User: The target is a Gcp-like domain-containing protein from the Microgenomates group, and an antibody Fv covers a surface formed by its strands and a neighbouring helix.
Target sequence: MRLYIDTSDAEKVEVVLKKDSQEIDTKVAKNRYGSQVLLYLITDLLKMNTLEFRDLKEIEVNTGPGSFTGLRVGVSVANALGLALNILVNGKKQEVNLRYT
Starting Fv: VH: QVQLQQSGPRLVRPSQTLSLTCAISGDSVSSTSASWSWIRQSPSRGLEWLGRTEYQIFWIDDYAVSVKSRITVNPDTSRNQFTLQLNSVTPEDTALYYCARGPPQTSRRRGYFSYWGQGTLVTVSS VL: QSALTQPASVSGSPGQSITISCTGTSSDVRFAKFVSWYQQHPDKAPKVLLYEVTKRASGVSSRFSGSKSGNTASLTISGLQAEDQADYHCSSGVYGSFYVFGGGTKLTVL

Structure prediction before any mutation:
Amino acid sequence: MRLYIDTSDAEKVEVVLKKDSQEIDTKVAKNRYGSQVLLYLITDLLKMNTLEFRDLKEIEVNTGPGSFTGLRVGVSVANALGLALNILVNGKKQEVNLRYT
Amino acid sequence: QVQLQQSGPRLVRPSQTLSLTCAISGDSVSSTSASWSWIRQSPSRGLEWLGRTEYQIFWIDDYAVSVKSRITVNPDTSRNQFTLQLNSVTPEDTALYYCARGPPQTSRRRGYFSYWGQGTLVTVSS
Amino acid sequence: QSALTQPASVSGSPGQSITISCTGTSSDVRFAKFVSWYQQHPDKAPKVLLYEVTKRASGVSSRFSGSKSGNTASLTISGLQAEDQADYHCSSGVYGSFYVFGGGTKLTVL
């Protein structure tokens, strides 16, 4: 299972659960920037699909362009999960960084 | 007694945006005990759930993958209603559209759609 | 294409019992636990009959009953009456955040 995080939009936060290339489920929260909102969405998405964090094998995160505040939250949460779960983020073991161009 | 009253145009041209409104009485659109969905029905696809919005500390939206790129469901707490916006419609979006009150996040699998609007037949025609 | 398969039509005579099936195309083992059934008369919104496979919604006759076996849920209508002539839809919310409906079954009372 793969988790996609997109916090590039200032008006919403999106999380998508994928299996291979297929989107299995998605959740959106309106008007949110905080890591608590993002973690709530991820936890709920996993719970609705009878999954736990340990079932995640990769994380994908939108690194930009987009909302600077939103992207910072998304990238930070993705990197923290990658480290905690010992899994790749955007195909890398290293922390991913924001992209402004 | 919960009641859902739909409104909106019945004819939409291809490539335009389909917009429908569902007014709620007997409950609040911000109730944490409910979610608010749009469901459509056509002869070729039967009943098809499109999306929902619900309030759980913040507004959470869920959308069917097939329409995810084109759909928005928005609450309006001041008018106690919620709307469907479906962009870039084609004749394949011609259907009978229902709004419905559904289960909240905590009981989604055990719940059902207990209250439905009257239905709005929307024709997408050039 | 629906992820839940129903027969397109069934028929029966007044007083008989009929069964409508709903088969999941997913390997999700939870499917059979969380099936709902709706009745829809012409020009009317669907009305819930059963939820969680066997539980009747408020005001629903005991002539409507549900069961499951494997990846198939069934609605049984006993003592068929003319008013039972309608479309019947199954649904499930086990596919994460969204709901899936079956293709529907037209019941004809002869």
How do they meet?

Reply: The structures, and every verdict on whether binding improves, weakens or holds, are computed rather than measured. Numbering runs sequentially along each chain; HC and LC mark the binder's heavy and light chains.

HC W59 and D61 pair backbone to backbone with target K30 and V28, while HC F58 and I60 rest against the helix around target Y40. HC D61, D62 and K68 add salt bridges, and LC S97 hydrogen-bonds to target D25 and K27.

User: What does HC F58M do in the first round?

Reply: The phenylalanine lies against target A29, R32, V37 and Y40. The variant ranks about the same, so the starting design remains the current lead. Methionine keeps all these contacts except R32, suggesting that a flexible hydrophobic chain can stand in for the ring.

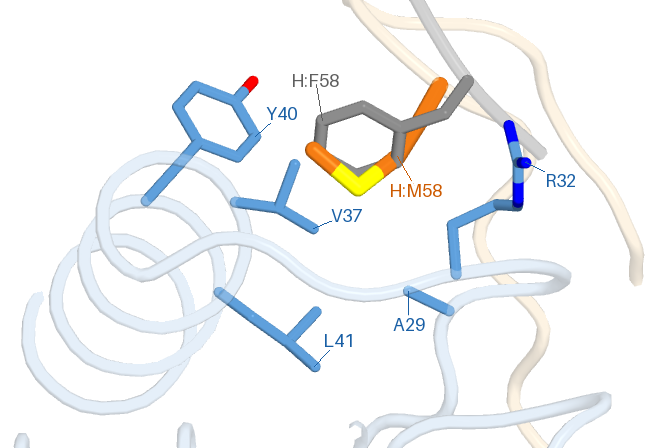
HC F58M, with the old side chain gray, the new one orange, and target A29, R32, V37, Y40 and L41 blue. Throughout, dashed lines are the polar contacts of just the one model drawn; a bond that most other predictions lack is treated as absent in the text.

User: And HC I60L with LC S97A?

Reply: The isoleucine touches target Y40 and L41, and the serine bonds to D25 and K27. Predicted affinity falls. No reliable pose emerges to explain why, though alanine lacks the hydroxyl and leucine branches differently; either could matter.

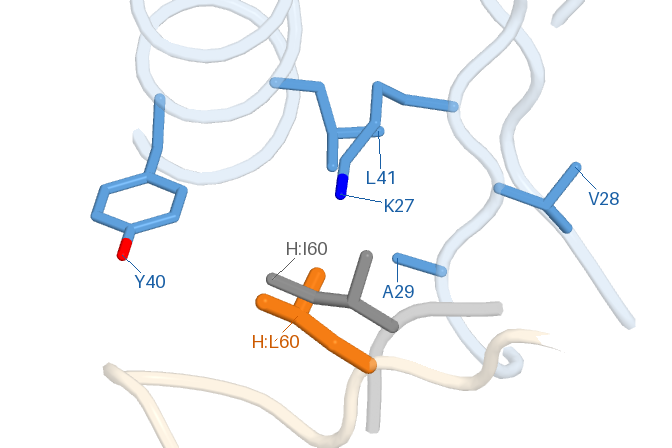
HC I60L near target K27, Y40 and L41.

User: What about HC T53S/F58Y with LC S97P?

Reply: HC T53 only grazes target K30, while HC F58 and LC S97 make the contacts already described. This is a far poorer predicted binder, and its placement is uncertain. Proline has neither a hydroxyl nor a backbone NH and might disrupt bonding to target D25, but its effect is not isolated.

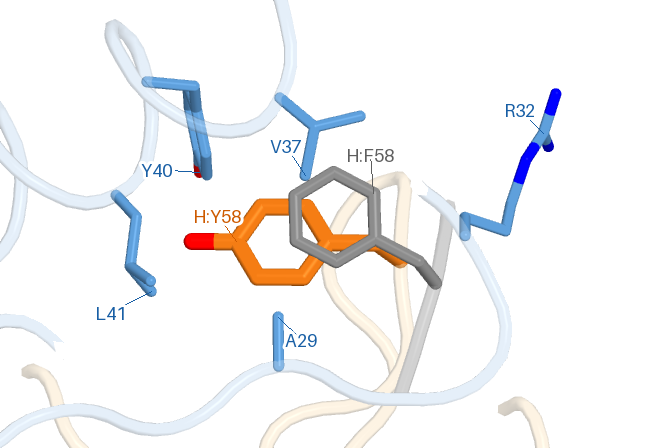
HC F58Y beside target A29, R32, V37 and Y40.

User: How does HC R109H with LC S97H fare?

Reply: The arginine hydrogen-bonds to target T50, the serine to D25 and K27. The pair is expected to hurt greatly. Histidine may fail to reproduce either set of bonds, although without a dependable pose that is conjecture.

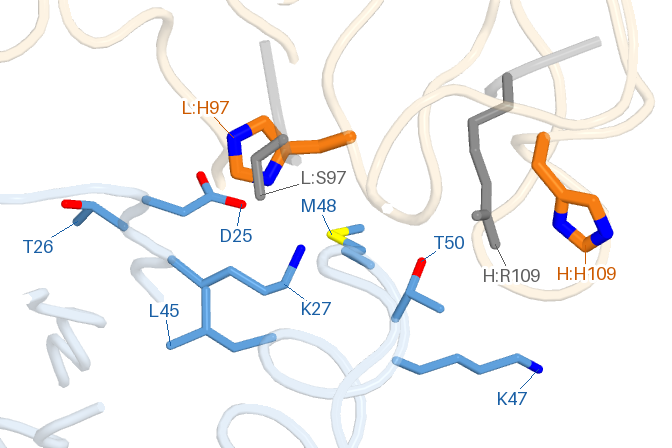
LC S97H and HC R109H with target D25, K27, M48 and T50.

User: And LC S97T alone?

Reply: This again replaces the serine bonded to target D25 and K27. Predicted affinity rises, and the variant becomes the current lead. Threonine keeps the bonds to D25, loses the one to K27, and packs against D25, K27 and M48. Its extra methyl group probably fills space while the hydroxyl stays useful.

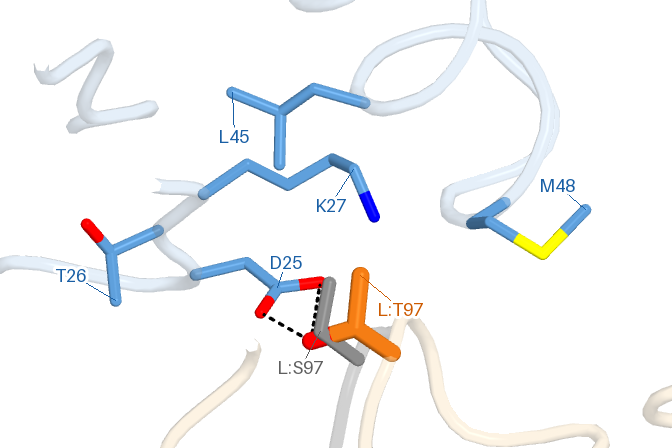
LC S97T among target D25, K27 and M48.

User: What happens with LC T97S/F98I?

Reply: The threonine has that added packing, and the phenylalanine brushes target I24 and D25. The variant ranks worse, so LC T97 stays. Serine regains the K27 bond but gives up the packing, and isoleucine only skims D25. Undoing the previous substitution could explain the decline, leaving isoleucine's share unclear.

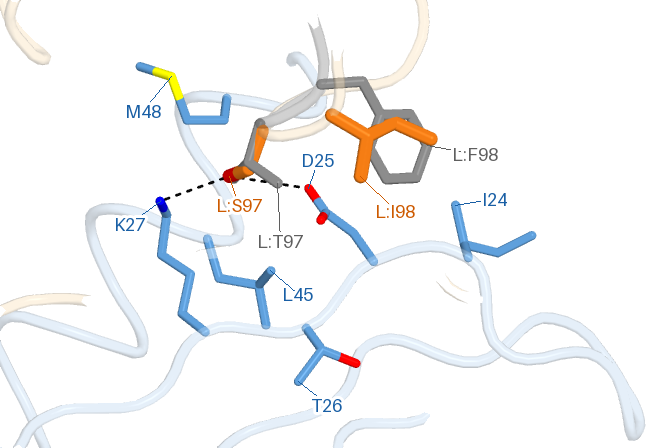
LC T97S/F98I beside target I24, D25, K27 and M48.

User: What about HC E54Q/Q56R?

Reply: HC E54 has no persistent target contact, and HC Q56 just reaches target Y40. The result is superior by the score, and both substitutions are carried forward. HC R56 forms a salt bridge with target D44, despite lying near the positive K27, while HC Q54 makes no lasting contact. Elsewhere, HC S107 meets target K47 and HC R110 bonds to the M48 backbone, as HC Q105 loses its hydrogen bonds. The salt bridge is a plausible cause, but the substitutions are not separated.

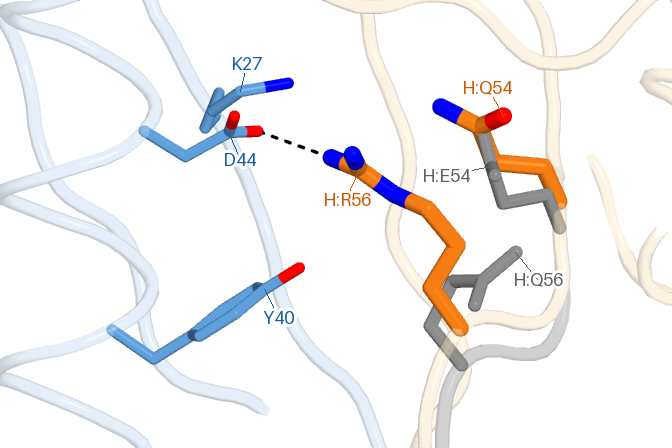
HC E54Q/Q56R with target K27, Y40 and D44.

User: And LC R30N?

Reply: This arginine bonds to target T50 in the starting design but has no stable contact in the current lead. The substitution is expected to hurt. Asparagine has no stable contact either, so the contacts do not explain the result.

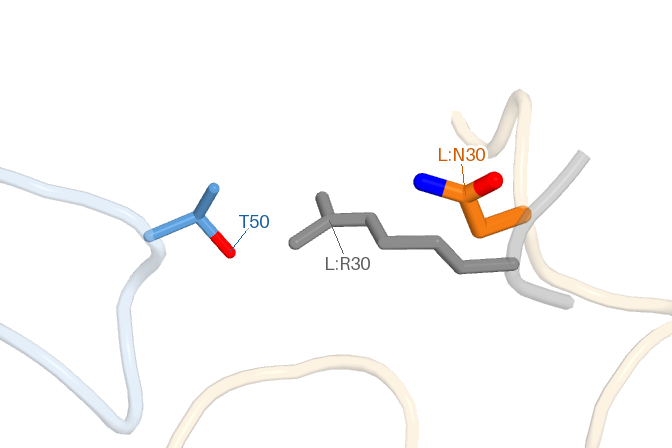
LC R30N near target T50.

User: How does the round with LC R30P/G96D go?

Reply: The arginine still lacks a steady partner, and the glycine lightly touches target D25, M48 and N49. Predicted affinity falls sharply, with no trustworthy pose. Aspartate might be repelled by target D25, and proline might distort its own loop.

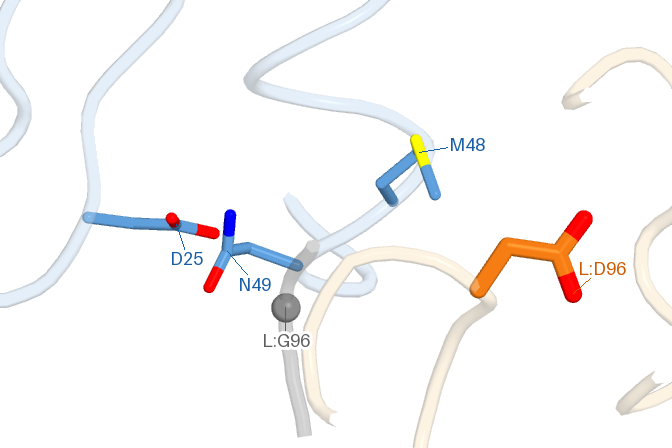
LC G96D laid onto the earlier design's pose, near target D25, M48 and N49.

User: What of LC K33N/V94F/T97S?

Reply: Neither LC K33 nor V94 consistently touches the target; LC T97 sits against target D25, K27 and M48. This is a better predicted binder and becomes the current lead. LC N33 has no steady contact, LC F94 grazes target T50, and serine trades threonine's packing for the K27 bond. Since threonine earlier outranks serine, one or both of the other substitutions probably supply the gain, though their contacts hardly show how.

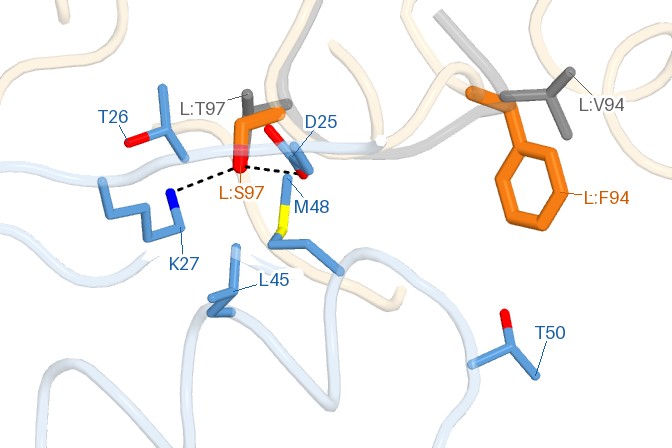
LC V94F/T97S with target D25, K27, M48 and T50.

User: And HC R56N with LC R30L?

Reply: HC R56 now bonds to target Y40 as well as bridging to D44, and LC R30 brushes T50. The variant ranks far worse. Asparagine keeps the Y40 bond but loses the salt bridge, and leucine finds no steady partner. The HC S107 contact and HC R110 backbone bond also disappear, although other contacts form. This fits a useful charge pair at target D44, but replacing LC R30 alone also carries a cost in an earlier round.

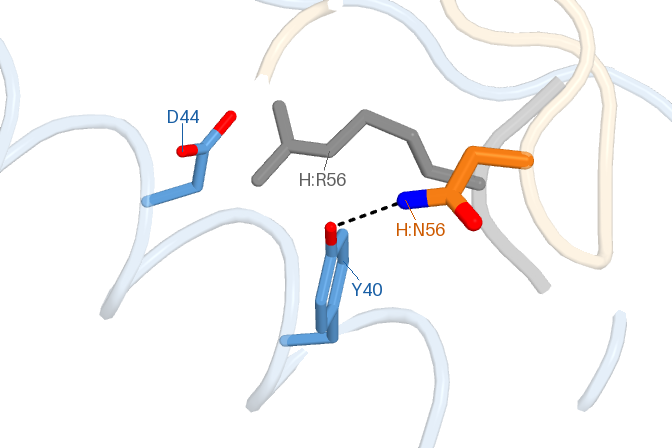
HC R56N beside target Y40 and D44.

User: What does HC I57E/S107P do?

Reply: The isoleucine leans on target Y40, the serine on K47. Predicted affinity is essentially unchanged, and the current lead stays. HC E57 makes a backbone hydrogen bond with target R32, and proline contacts K47 and M48. These gains may offset the lost Y40 packing.

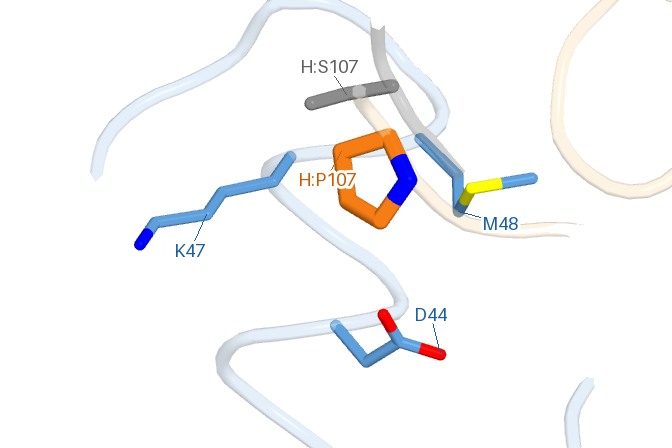
HC S107P near target D44, K47 and M48.

User: And LC G96D by itself?

Reply: The glycine makes only glancing contact with target D25, M48 and N49. Aspartate is far inferior by the score, so this substitution is damaging even without LC R30P. The pose is unresolved, but repulsion from target D25 is a reasonable inference.

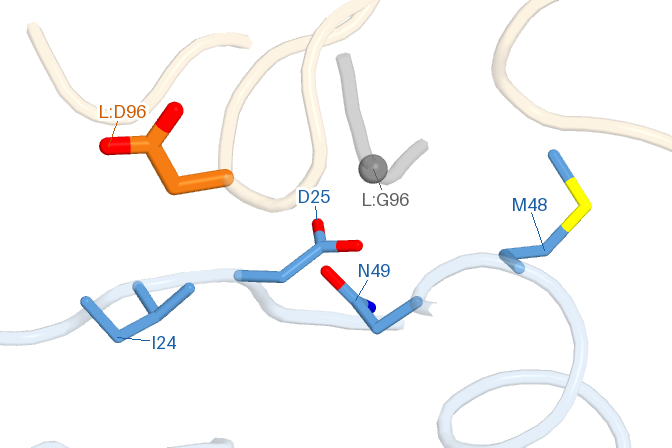
LC G96D superimposed on the earlier design's pose, with target I24, D25, M48 and N49.

User: How about HC I60E/S107D with LC F98I?

Reply: HC I60 packs against target Y40 and L41, HC S107 against K47, and LC F98, in the current lead, against I24 and D25. Together the substitutions are expected to hurt badly. Glutamate gains a salt bridge to target K27 and a bond to Y40, but sits near the negative D44. Aspartate loses the K47 contact, isoleucine merely skims D25, and HC R110 releases M48. The new polar contacts apparently cannot repay the packing lost across these sites.

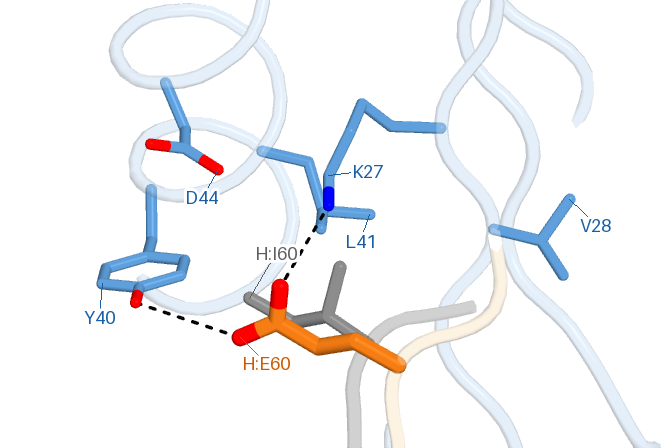
HC I60E among target K27, Y40, L41 and D44.

User: What about HC F58A with LC S97W?

Reply: The phenylalanine covers target A29, V37 and Y40, and the serine bonds to D25 and K27. The variant is a much poorer predicted binder. Alanine contacts only R32, tryptophan makes no lasting contact, and HC R56 loses its salt bridge. Alanine is probably too small and tryptophan too large, though their shares are unknown.

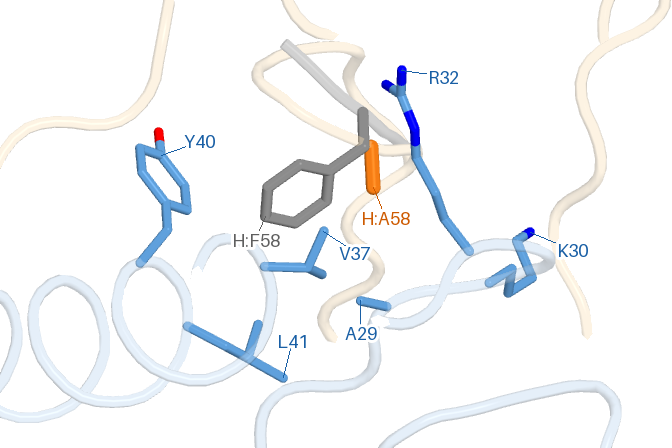
HC F58A beside target A29, R32, V37 and Y40.

User: And LC G96R?

Reply: This is the glycine that skirts target D25, M48 and N49. The variant ranks about level and is not adopted. Arginine lies along target I24, D25 and N49 and hydrogen-bonds to N49, perhaps paying for these contacts in lost flexibility. A large residue evidently fits, so aspartate's problem is more likely charge than size.

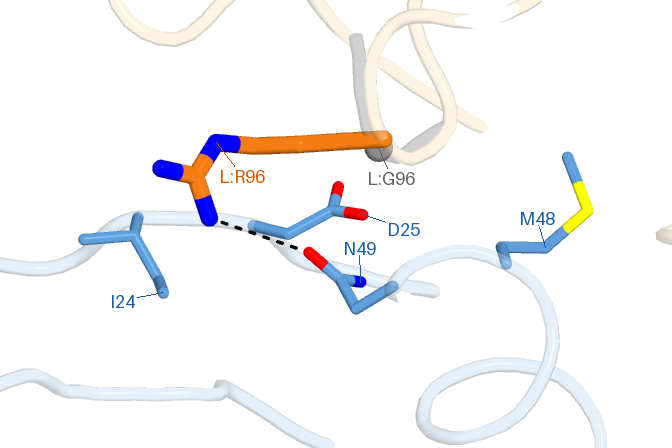
LC G96R with target I24, D25, M48 and N49.

User: What does LC S97N/F98M do?

Reply: The serine bonds to target D25 and K27, and the phenylalanine rests on I24 and D25. Predicted affinity falls steeply. Asparagine retains the bonds and adds packing with D25 and M48, while methionine only brushes I24 and D25. Losing the ring may contribute, but the contacts do not fully explain so large a drop.

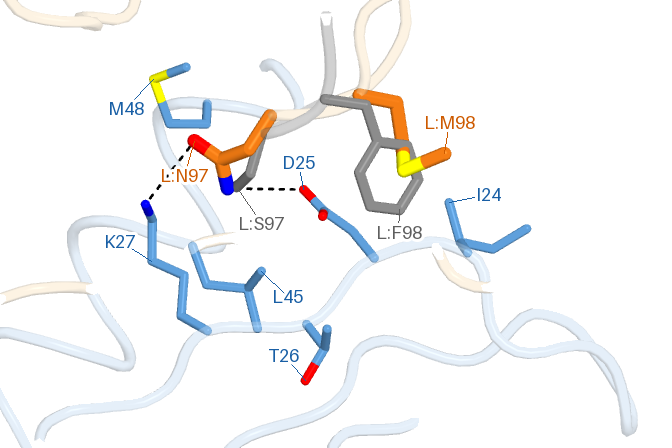
LC S97N/F98M near target I24, D25, K27 and M48.

User: Which design is best overall?

Reply: The one carrying HC E54Q/Q56R and LC K33N/V94F, with LC position 97 back at serine. It ranks far better than the start, and its predicted interface is moderately confident.
Its sequence: VH: QVQLQQSGPRLVRPSQTLSLTCAISGDSVSSTSASWSWIRQSPSRGLEWLGRTQYRIFWIDDYAVSVKSRITVNPDTSRNQFTLQLNSVTPEDTALYYCARGPPQTSRRRGYFSYWGQGTLVTVSS VL: QSALTQPASVSGSPGQSITISCTGTSSDVRFANFVSWYQQHPDKAPKVLLYEVTKRASGVSSRFSGSKSGNTASLTISGLQAEDQADYHCSSGFYGSFYVFGGGTKLTVL

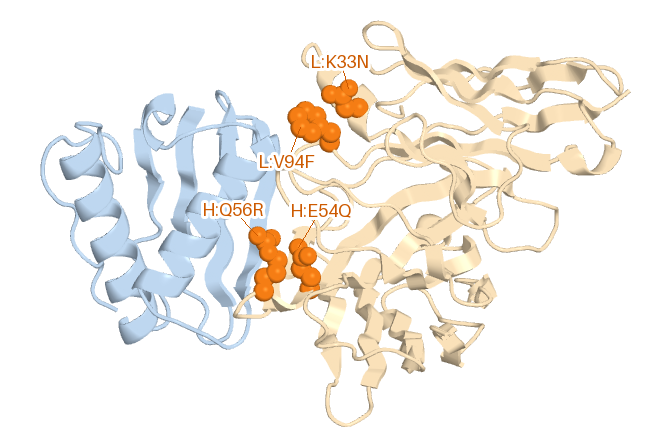
The whole final complex, target pale blue and binder pale orange, with side chains that differ from the start as orange spheres.

User: What does this target want from a binder?

Reply: The predictions favor an HC loop that pairs with the target backbone at V28 and K30 and lays hydrophobic side chains around Y40: phenylalanine or methionine at HC 58, and isoleucine at HC 60. The best design surrounds this core with complementary charges, setting HC R56 against target D44, HC D61 and D62 against K30 and K27, and HC K68 against E14 and E23. Of those charged positions, only HC 56 is varied, and never alone.

Near target D25, the predictions favor serine or threonine at LC 97, glycine or arginine at LC 96, and probably phenylalanine at LC 98. They also favor keeping LC R30 and the LC N33/F94 pair, for reasons the contacts leave unclear.

The clearest thing to avoid is aspartate at LC 96. On the weaker evidence of combined substitutions, the predictions also disfavor shrinking HC 58, putting an acid at HC 60, removing the charge at HC 56, and placing proline or a bulky ring at LC 97.